Client: The target is a response regulatory domain-containing protein from Burkholderiaceae: MPRLEKQLQDQRVMVVEDDYLVALALSSLLEEAGASVVGPISRAQEAVTLIEEGKEHIDAAILDVDLNGEKSYAVADALASRRIRFVFATGYGADAVAQPYRHYPRCQKPFDHQALFRALMAQGN

The starting minibinder is: SDQLRRRRAILARMRGYADEYLAAMRELAKMGDPEEGGRQYAAVTKELGKPARKLERQLAAVDAEQ

Structure prediction before any mutation:
């Protein structure tokens, strides 16, 4: 069983997070699991541009619900339109997620790493 | 260059806090109560976030020197 730590081998995972500490921690965690990180990106407009340009292959994304005090729904829409699976990262307590977006998977921050990995992988692979 | 060296040093210190954050998350993930775990994770994130944000501001200042 020497390969359990590489649960995300060869996955390219976008990280959209405005807290630099959390973004670095997520990047390190994903890299330890065998993934390549796209980003991290702290601003919604930059993330949308990169997704819509389509020049980067993205297998999955972790998307903070709140970016700089605004909801990240434009990023969610861009990911969904490209059929890129993603998980919302929500803050402490129940972050309000607008009704049209409540059907996307969510993990509460700070999160259980295994729950996060399961959520990233369950949606299509 | 001297700017690049200072930038790397700041990023290395920030990585140290990210490693502490991940270690704390792994310890708290062993708890069986998600709500209590969430509260304790929030406290750890806040405590580590203060020095990390100071480093982020220092990084921005180094980058602005050009």
């Amino acid at each position: 069983m020497p390969r359990l730590e590489k649960q995300l081998q060869d996955q390219r995972v976008m990280v959209v997070e405005d807290d630099y500490l959390v973004a670095l921690a997520l990047s390190s965690l994903l890299e330890e699991a065998g993934a390549s990180v796209v980003g991290p990106i702290s601003r919604a407009q930059e993330a949308v541009t990169l997704i819509e340009e389509g020049k980067e292959h993205i297998d999955a994304a972790i998307l903070d619900v709140d970016l700089n005090g605004e909801k990240s729904y434009a990023v969610a829409d861009a990911l969904a339109s490209r059929r890129i699976r993603f998980v919302f990262a929500t803050g402490y307590g129940a972050d309000a997620v607008a009704q049209p977006y409540r059907h996307y998977p969510r993990c509460q921050k700070p999160f259980d790493h295994q729950a996060l990995f399961r959520a990233l992988m369950a949606q299509g692979n | 260059s001297d700017q690049l060296r200072r930038r790397r040093a700041i990023l290395a210190r920030m990585r140290g806090y990210a490693d502490e954050y991940l270690a704390a998350m792994r310890e708290l993930a062993k708890m069986g109560d998600p709500e209590e775990g969430g509260r304790q994770y929030a406290a750890v994130t806040k405590e580590l976030g203060k020095p990390a944000r100071k480093l982020e501001r220092q990084l921005a200042a180094v980058d602005a020197e050009q």

Consultant: All structures and binding effects here are computed rather than measured, and may be mistaken.

Client: Is it true that L59M would leave binding unaffected?

Consultant: Yes, predicted binding is essentially unaffected, so the start remains the incumbent. Leu59, on the binder's second helix, rests against target Tyr20. Methionine makes no lasting contact, and binder Met14 loses target Leu24, suggesting that both contacts are dispensable.

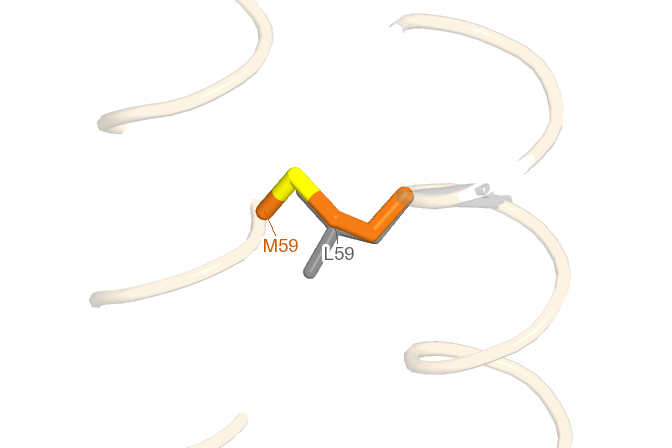
L59M, with the old binder overlaid on the new pose, the old side chain gray and the new orange; target residues, blue elsewhere, are too distant to draw. The close-ups each come from a single predicted structure, whose polar contacts are dashed; the text counts only contacts that most of the models share.

Client: Does L22S weaken or strengthen binding?

Consultant: It weakens predicted binding. Leu22, on the binder's first helix, lies against target Ala25. With serine, no reliable pose emerges, so I can only infer that a small, polar side chain covers this nonpolar spot poorly.

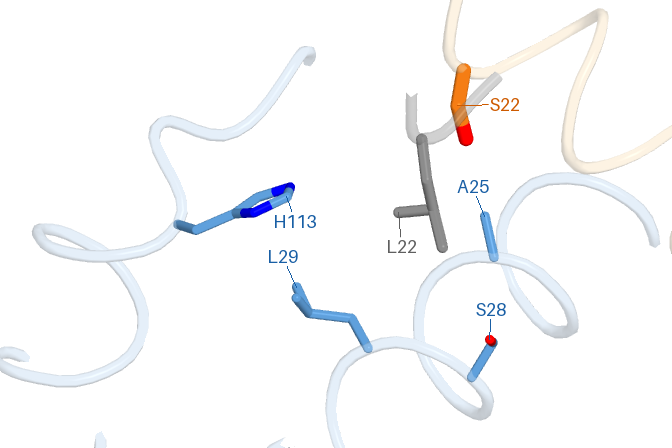
L22S, with target Ala25, Ser28, Leu29 and His113.

Client: Consider E56R. Does it raise, lower or preserve binding?

Consultant: It raises predicted binding, and this variant becomes the incumbent. Both side chains reach from the second helix to target Tyr20, but arginine's positive charge may suit the aromatic ring better. Elsewhere, binder Leu48 gains target Leu21, while binder Arg26 and Leu59 lose target His113 and Tyr20, respectively.

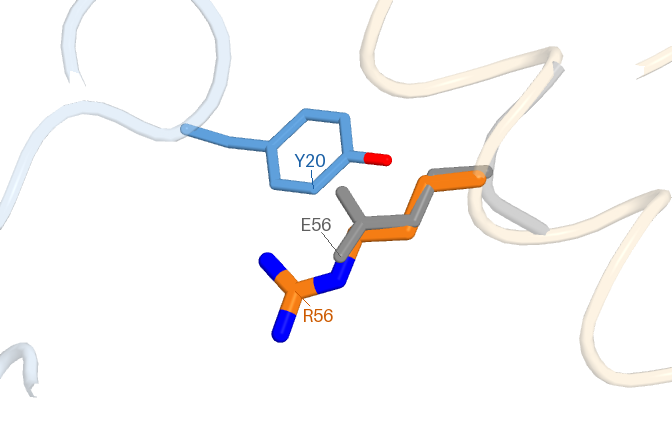
E56R beside target Tyr20, with the old binder overlaid on the new pose.

Client: What does L22M do to affinity?

Consultant: It reduces predicted affinity, so binder Leu22 stays. Methionine keeps the contact with target Ala25 and also reaches target Leu29. The added contact doesn't explain a decline; perhaps branched leucine fits better, or flexible methionine costs more to immobilise.

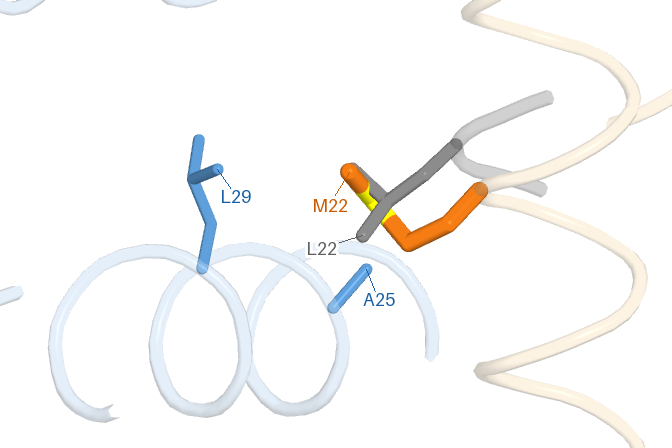
L22M, with target Ala25 and Leu29.

Client: How would you characterise the impact of E35K/R56M on the bound state?

Consultant: The modelled bound state is destabilised, and neither substitution is kept. On the second helix, Glu35 grazes target Tyr92, whereas lysine has no stable partner. Binder Met56 still meets target Tyr20, without arginine's charge, and binder Leu28 loses target Pro110. Either substitution could be responsible.

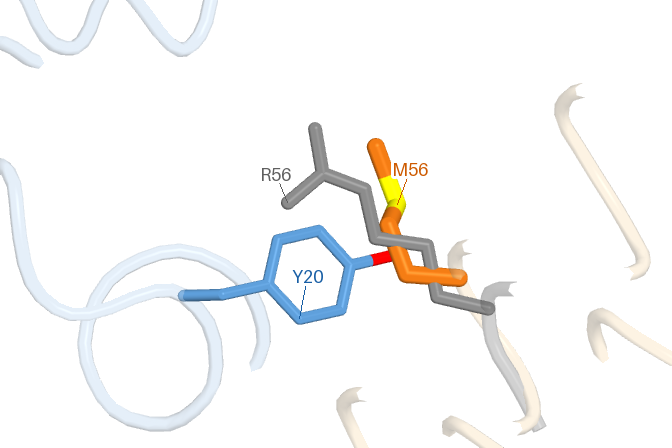
R56M, with target Tyr20.

Client: I'm deciding whether to order M14D/M25Y. Does it bind better or worse than the incumbent?

Consultant: Far worse, by prediction. On the first helix, Met14 covers target Tyr20 and Leu24, and binder Met25 sits against target Pro110. The variant cannot be placed with confidence. A charge on a hydrophobic patch or a bulky ring against proline might each hurt, but their effects aren't separated.

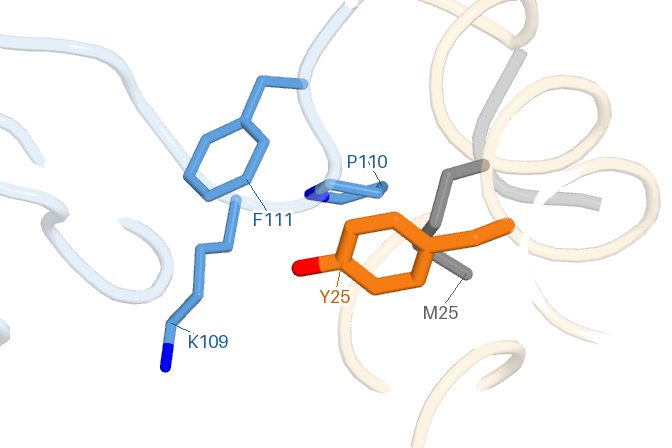
M25Y, with target Lys109, Pro110 and Phe111.

Client: Would T45H leave binding unaffected?

Consultant: No, binding is expected to drop, so Thr45 stays on the second helix. It only brushes target Asp19, Leu21 and Val22. Histidine presses against Asp19 and hydrogen-bonds to it, but binder Leu48 loses target Leu21. The larger ring may disturb neighbouring packing by more than its bond repays.

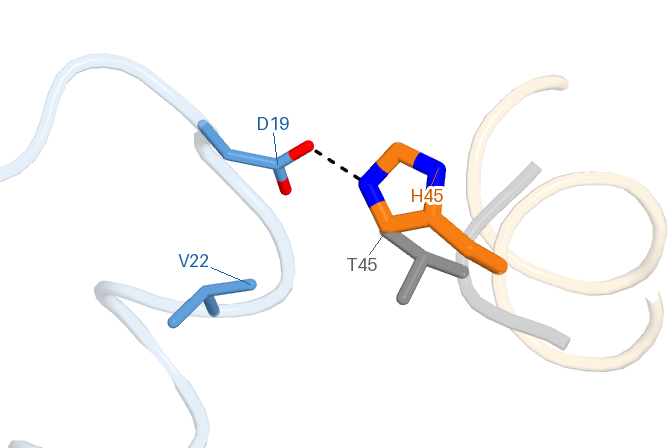
T45H, with target Asp19 and Val22.

Client: Does G49S weaken or strengthen binding?

Consultant: It strengthens predicted binding and joins E56R in the incumbent. Gly49, on the second helix, scarcely reaches target Leu21, while serine hydrogen-bonds to target Asp19. A small hydroxyl plausibly satisfies that carboxylate without crowding it. Binder Met25 also gains target Phe111, though binder Met14 loses target Leu24.

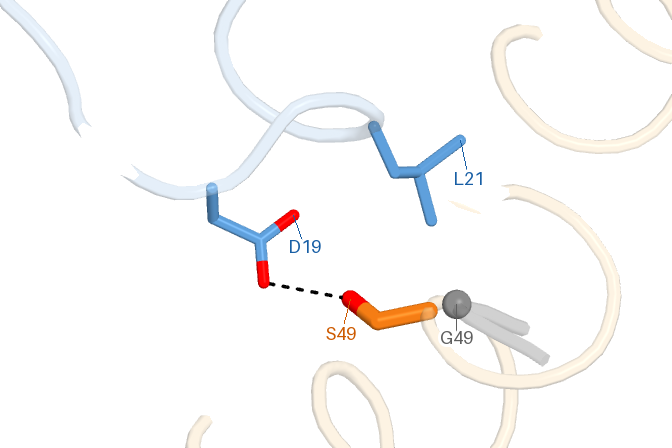
G49S, with target Asp19 and Leu21.

Client: Consider M25E. Does it raise, lower or preserve binding?

Consultant: It raises computed binding and is carried forward. Glutamate keeps methionine's packing against target Pro110 and Phe111 and adds a hydrogen bond to the Phe111 backbone. Loops often leave backbone amides exposed, so a carboxylate on a short nonpolar stem probably suits this one.

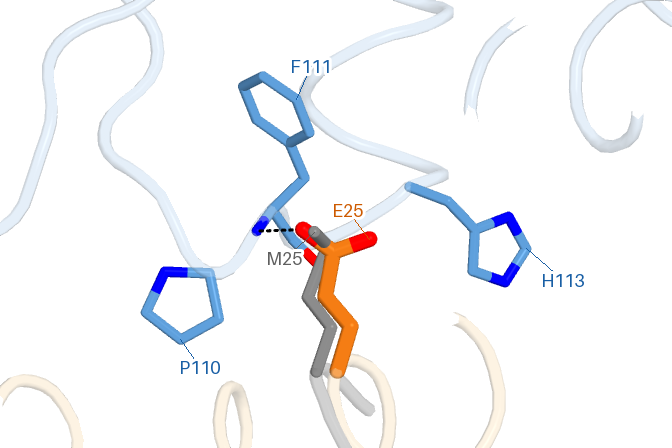
M25E, with target Pro110, Phe111 and His113.

Client: What does S49V do to affinity?

Consultant: It sharply reduces predicted affinity, so serine stays. Valine contacts target Leu21 but cannot hydrogen-bond to target Asp19. Binder Arg39 and Leu48 also lose target Tyr92 and Leu21, respectively. Branched, nonpolar bulk seems a poor replacement for a hydroxyl beside that acid.

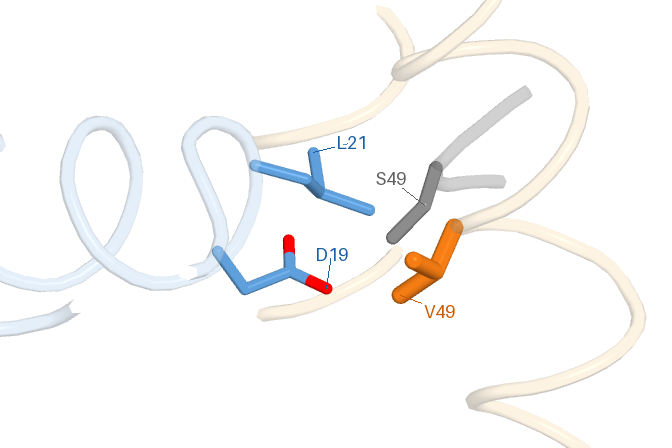
S49V, with target Asp19 and Leu21.

Client: How does Y17V/E25V affect the bound state?

Consultant: It destabilises the modelled complex, and the incumbent stands. Position 17, on the first helix, only skims target Leu21 with either residue. Binder Val25 retains target Pro110 but loses both the packing and the bond to Phe111. Binder Arg39 and Leu48 again lose their partners. I suspect E25V, although Y17V may contribute.

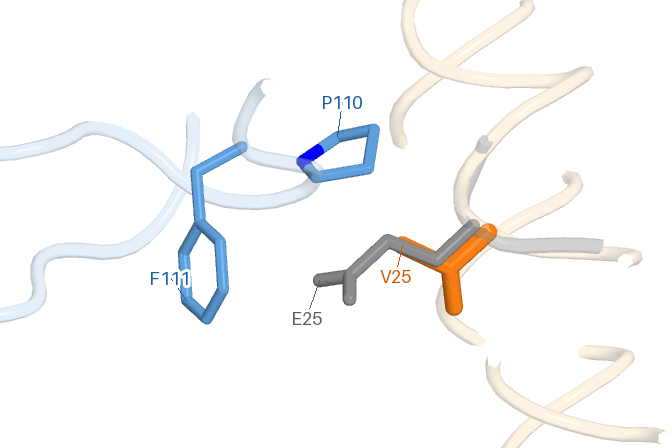
E25V, with target Pro110 and Phe111.

Client: Does A29S bind better or worse than the incumbent?

Consultant: Neither; it is predicted to be about the same, so alanine stays. Ala29, on the first helix, lightly touches target Pro110, Phe111 and Asp112. Serine settles against Pro110 and hydrogen-bonds to the Phe111 backbone. That bond may merely offset the cost of taking its hydroxyl out of water.

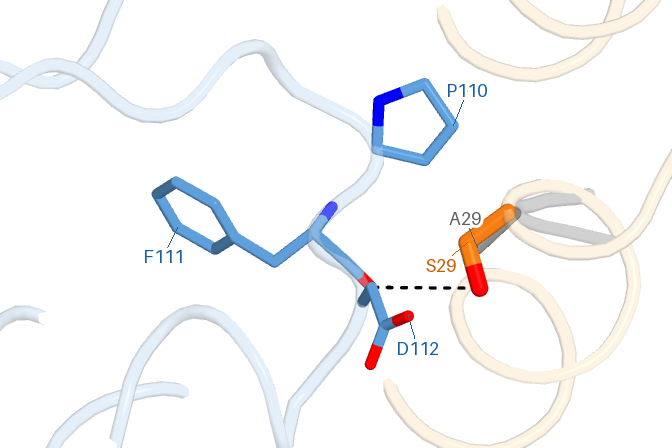
A29S, with target Pro110, Phe111 and Asp112.

Client: Is it true that E25L/R56M would leave binding unaffected?

Consultant: No, predicted binding drops steeply, and the pair is discarded. Binder Leu25 loses target Phe111, backbone bond included, and hardly reaches Pro110. Binder Met56 stays against target Tyr20, while binder Ala18 loses target Ala25. Two individually favourable residues are removed together, so their shares of the loss are unknown.

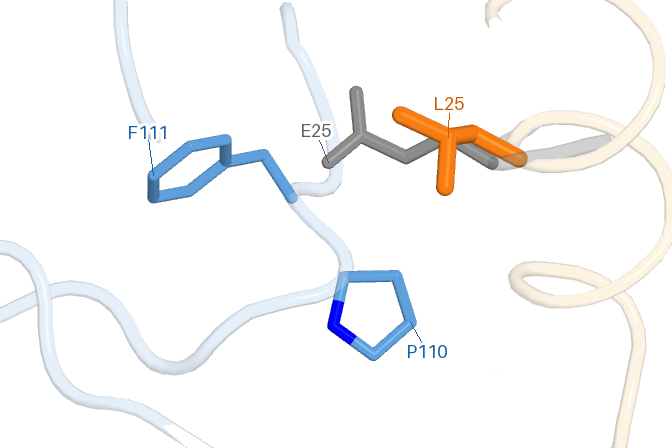
E25L, with target Pro110 and Phe111.

Client: Does M14Q/A29S weaken or strengthen binding?

Consultant: It greatly weakens predicted binding, leaving the incumbent in place. Binder Gln14 replaces methionine's packing against target Tyr20 with a hydrogen bond. Binder Ser29 only grazes target Pro110 here, and binder Leu22 loses target Leu29. Since A29S alone is about neutral, M14Q is the likely cause, suggesting that position 14 needs a nonpolar side chain.

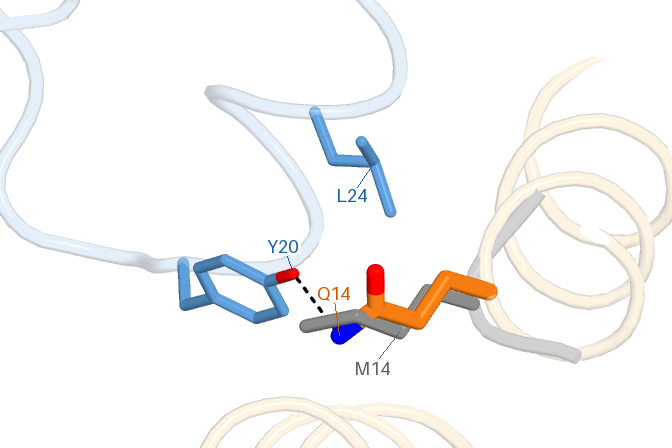
M14Q, with target Tyr20 and Leu24.

Client: Consider A18V/G37A. Does it raise, lower or preserve binding?

Consultant: It raises predicted binding, and both substitutions enter the incumbent. On the first helix, Val18 meets target Leu24 and Ala25 as alanine does, but offers more nonpolar surface. On the second, Ala37 gains a contact with target Pro110 that glycine lacks, and may steady the helix. Binder Leu22 loses target Leu29. Neither substitution can be credited alone.

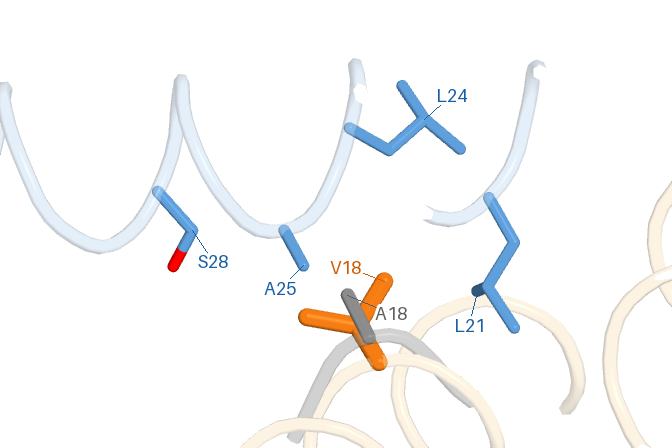
A18V, with target Leu21, Leu24, Ala25 and Ser28.

Client: What does E35S do to affinity?

Consultant: It leaves predicted affinity about the same and is not kept. In this incumbent, Glu35 has no persistent target contact, and serine merely brushes target Tyr92, so the position appears peripheral.

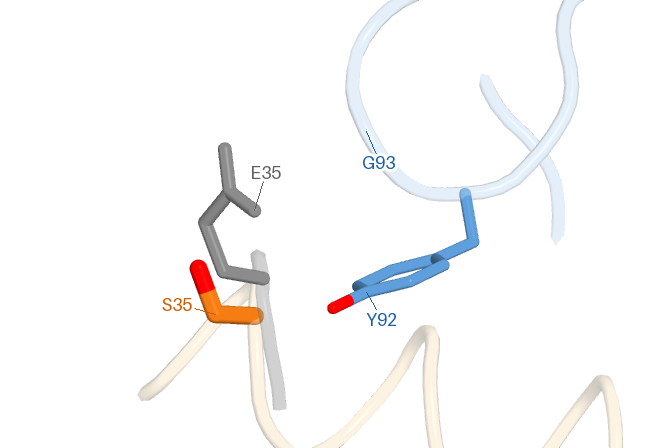
E35S, with target Tyr92 and Gly93.

Client: Which design is best overall?

Consultant: The one carrying A18V/M25E/G37A/G49S/E56R. It has a confidently modelled interface and is predicted to bind far better than the start: SDQLRRRRAILARMRGYVDEYLAAERELAKMGDPEEAGRQYAAVTKELSKPARKLRRQLAAVDAEQ

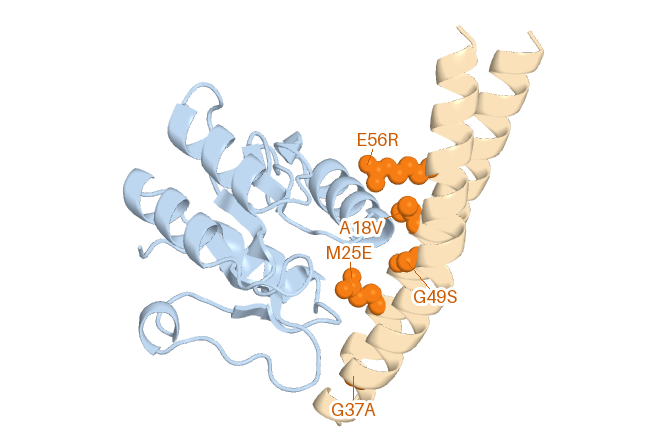
The final complex, with the target pale blue, the binder pale orange and side chains that differ from the start as orange spheres.

Client: What does this target want from a binder?

Consultant: The predictions favour nonpolar cover for the target helix spanning Tyr20 to Ala25, supplied by binder Met14, Val18, Tyr21, Leu22, Leu48 and Ala52, with Arg56 against the target's Tyr20 ring. Binder Leu28, Ala37 and Tyr41 gather around target Pro110, while binder Arg26 and Arg39 meet target His113 and Tyr92, respectively.

They also favour two polar anchors: a small hydroxyl at binder position 49 for target Asp19, and glutamate at binder position 25, which in the final model hydrogen-bonds to the target's Phe111 backbone and His113.

They disfavour serine or methionine at binder position 22, histidine at 45 and valine at 49. Less certainly, because the evidence comes from paired substitutions, they disfavour polar residues at 14, valine, leucine or tyrosine at 25, and methionine at 56. An extra hydrogen bond does not ensure better predicted binding; it seems to help most where the side chain also fits the surrounding packing.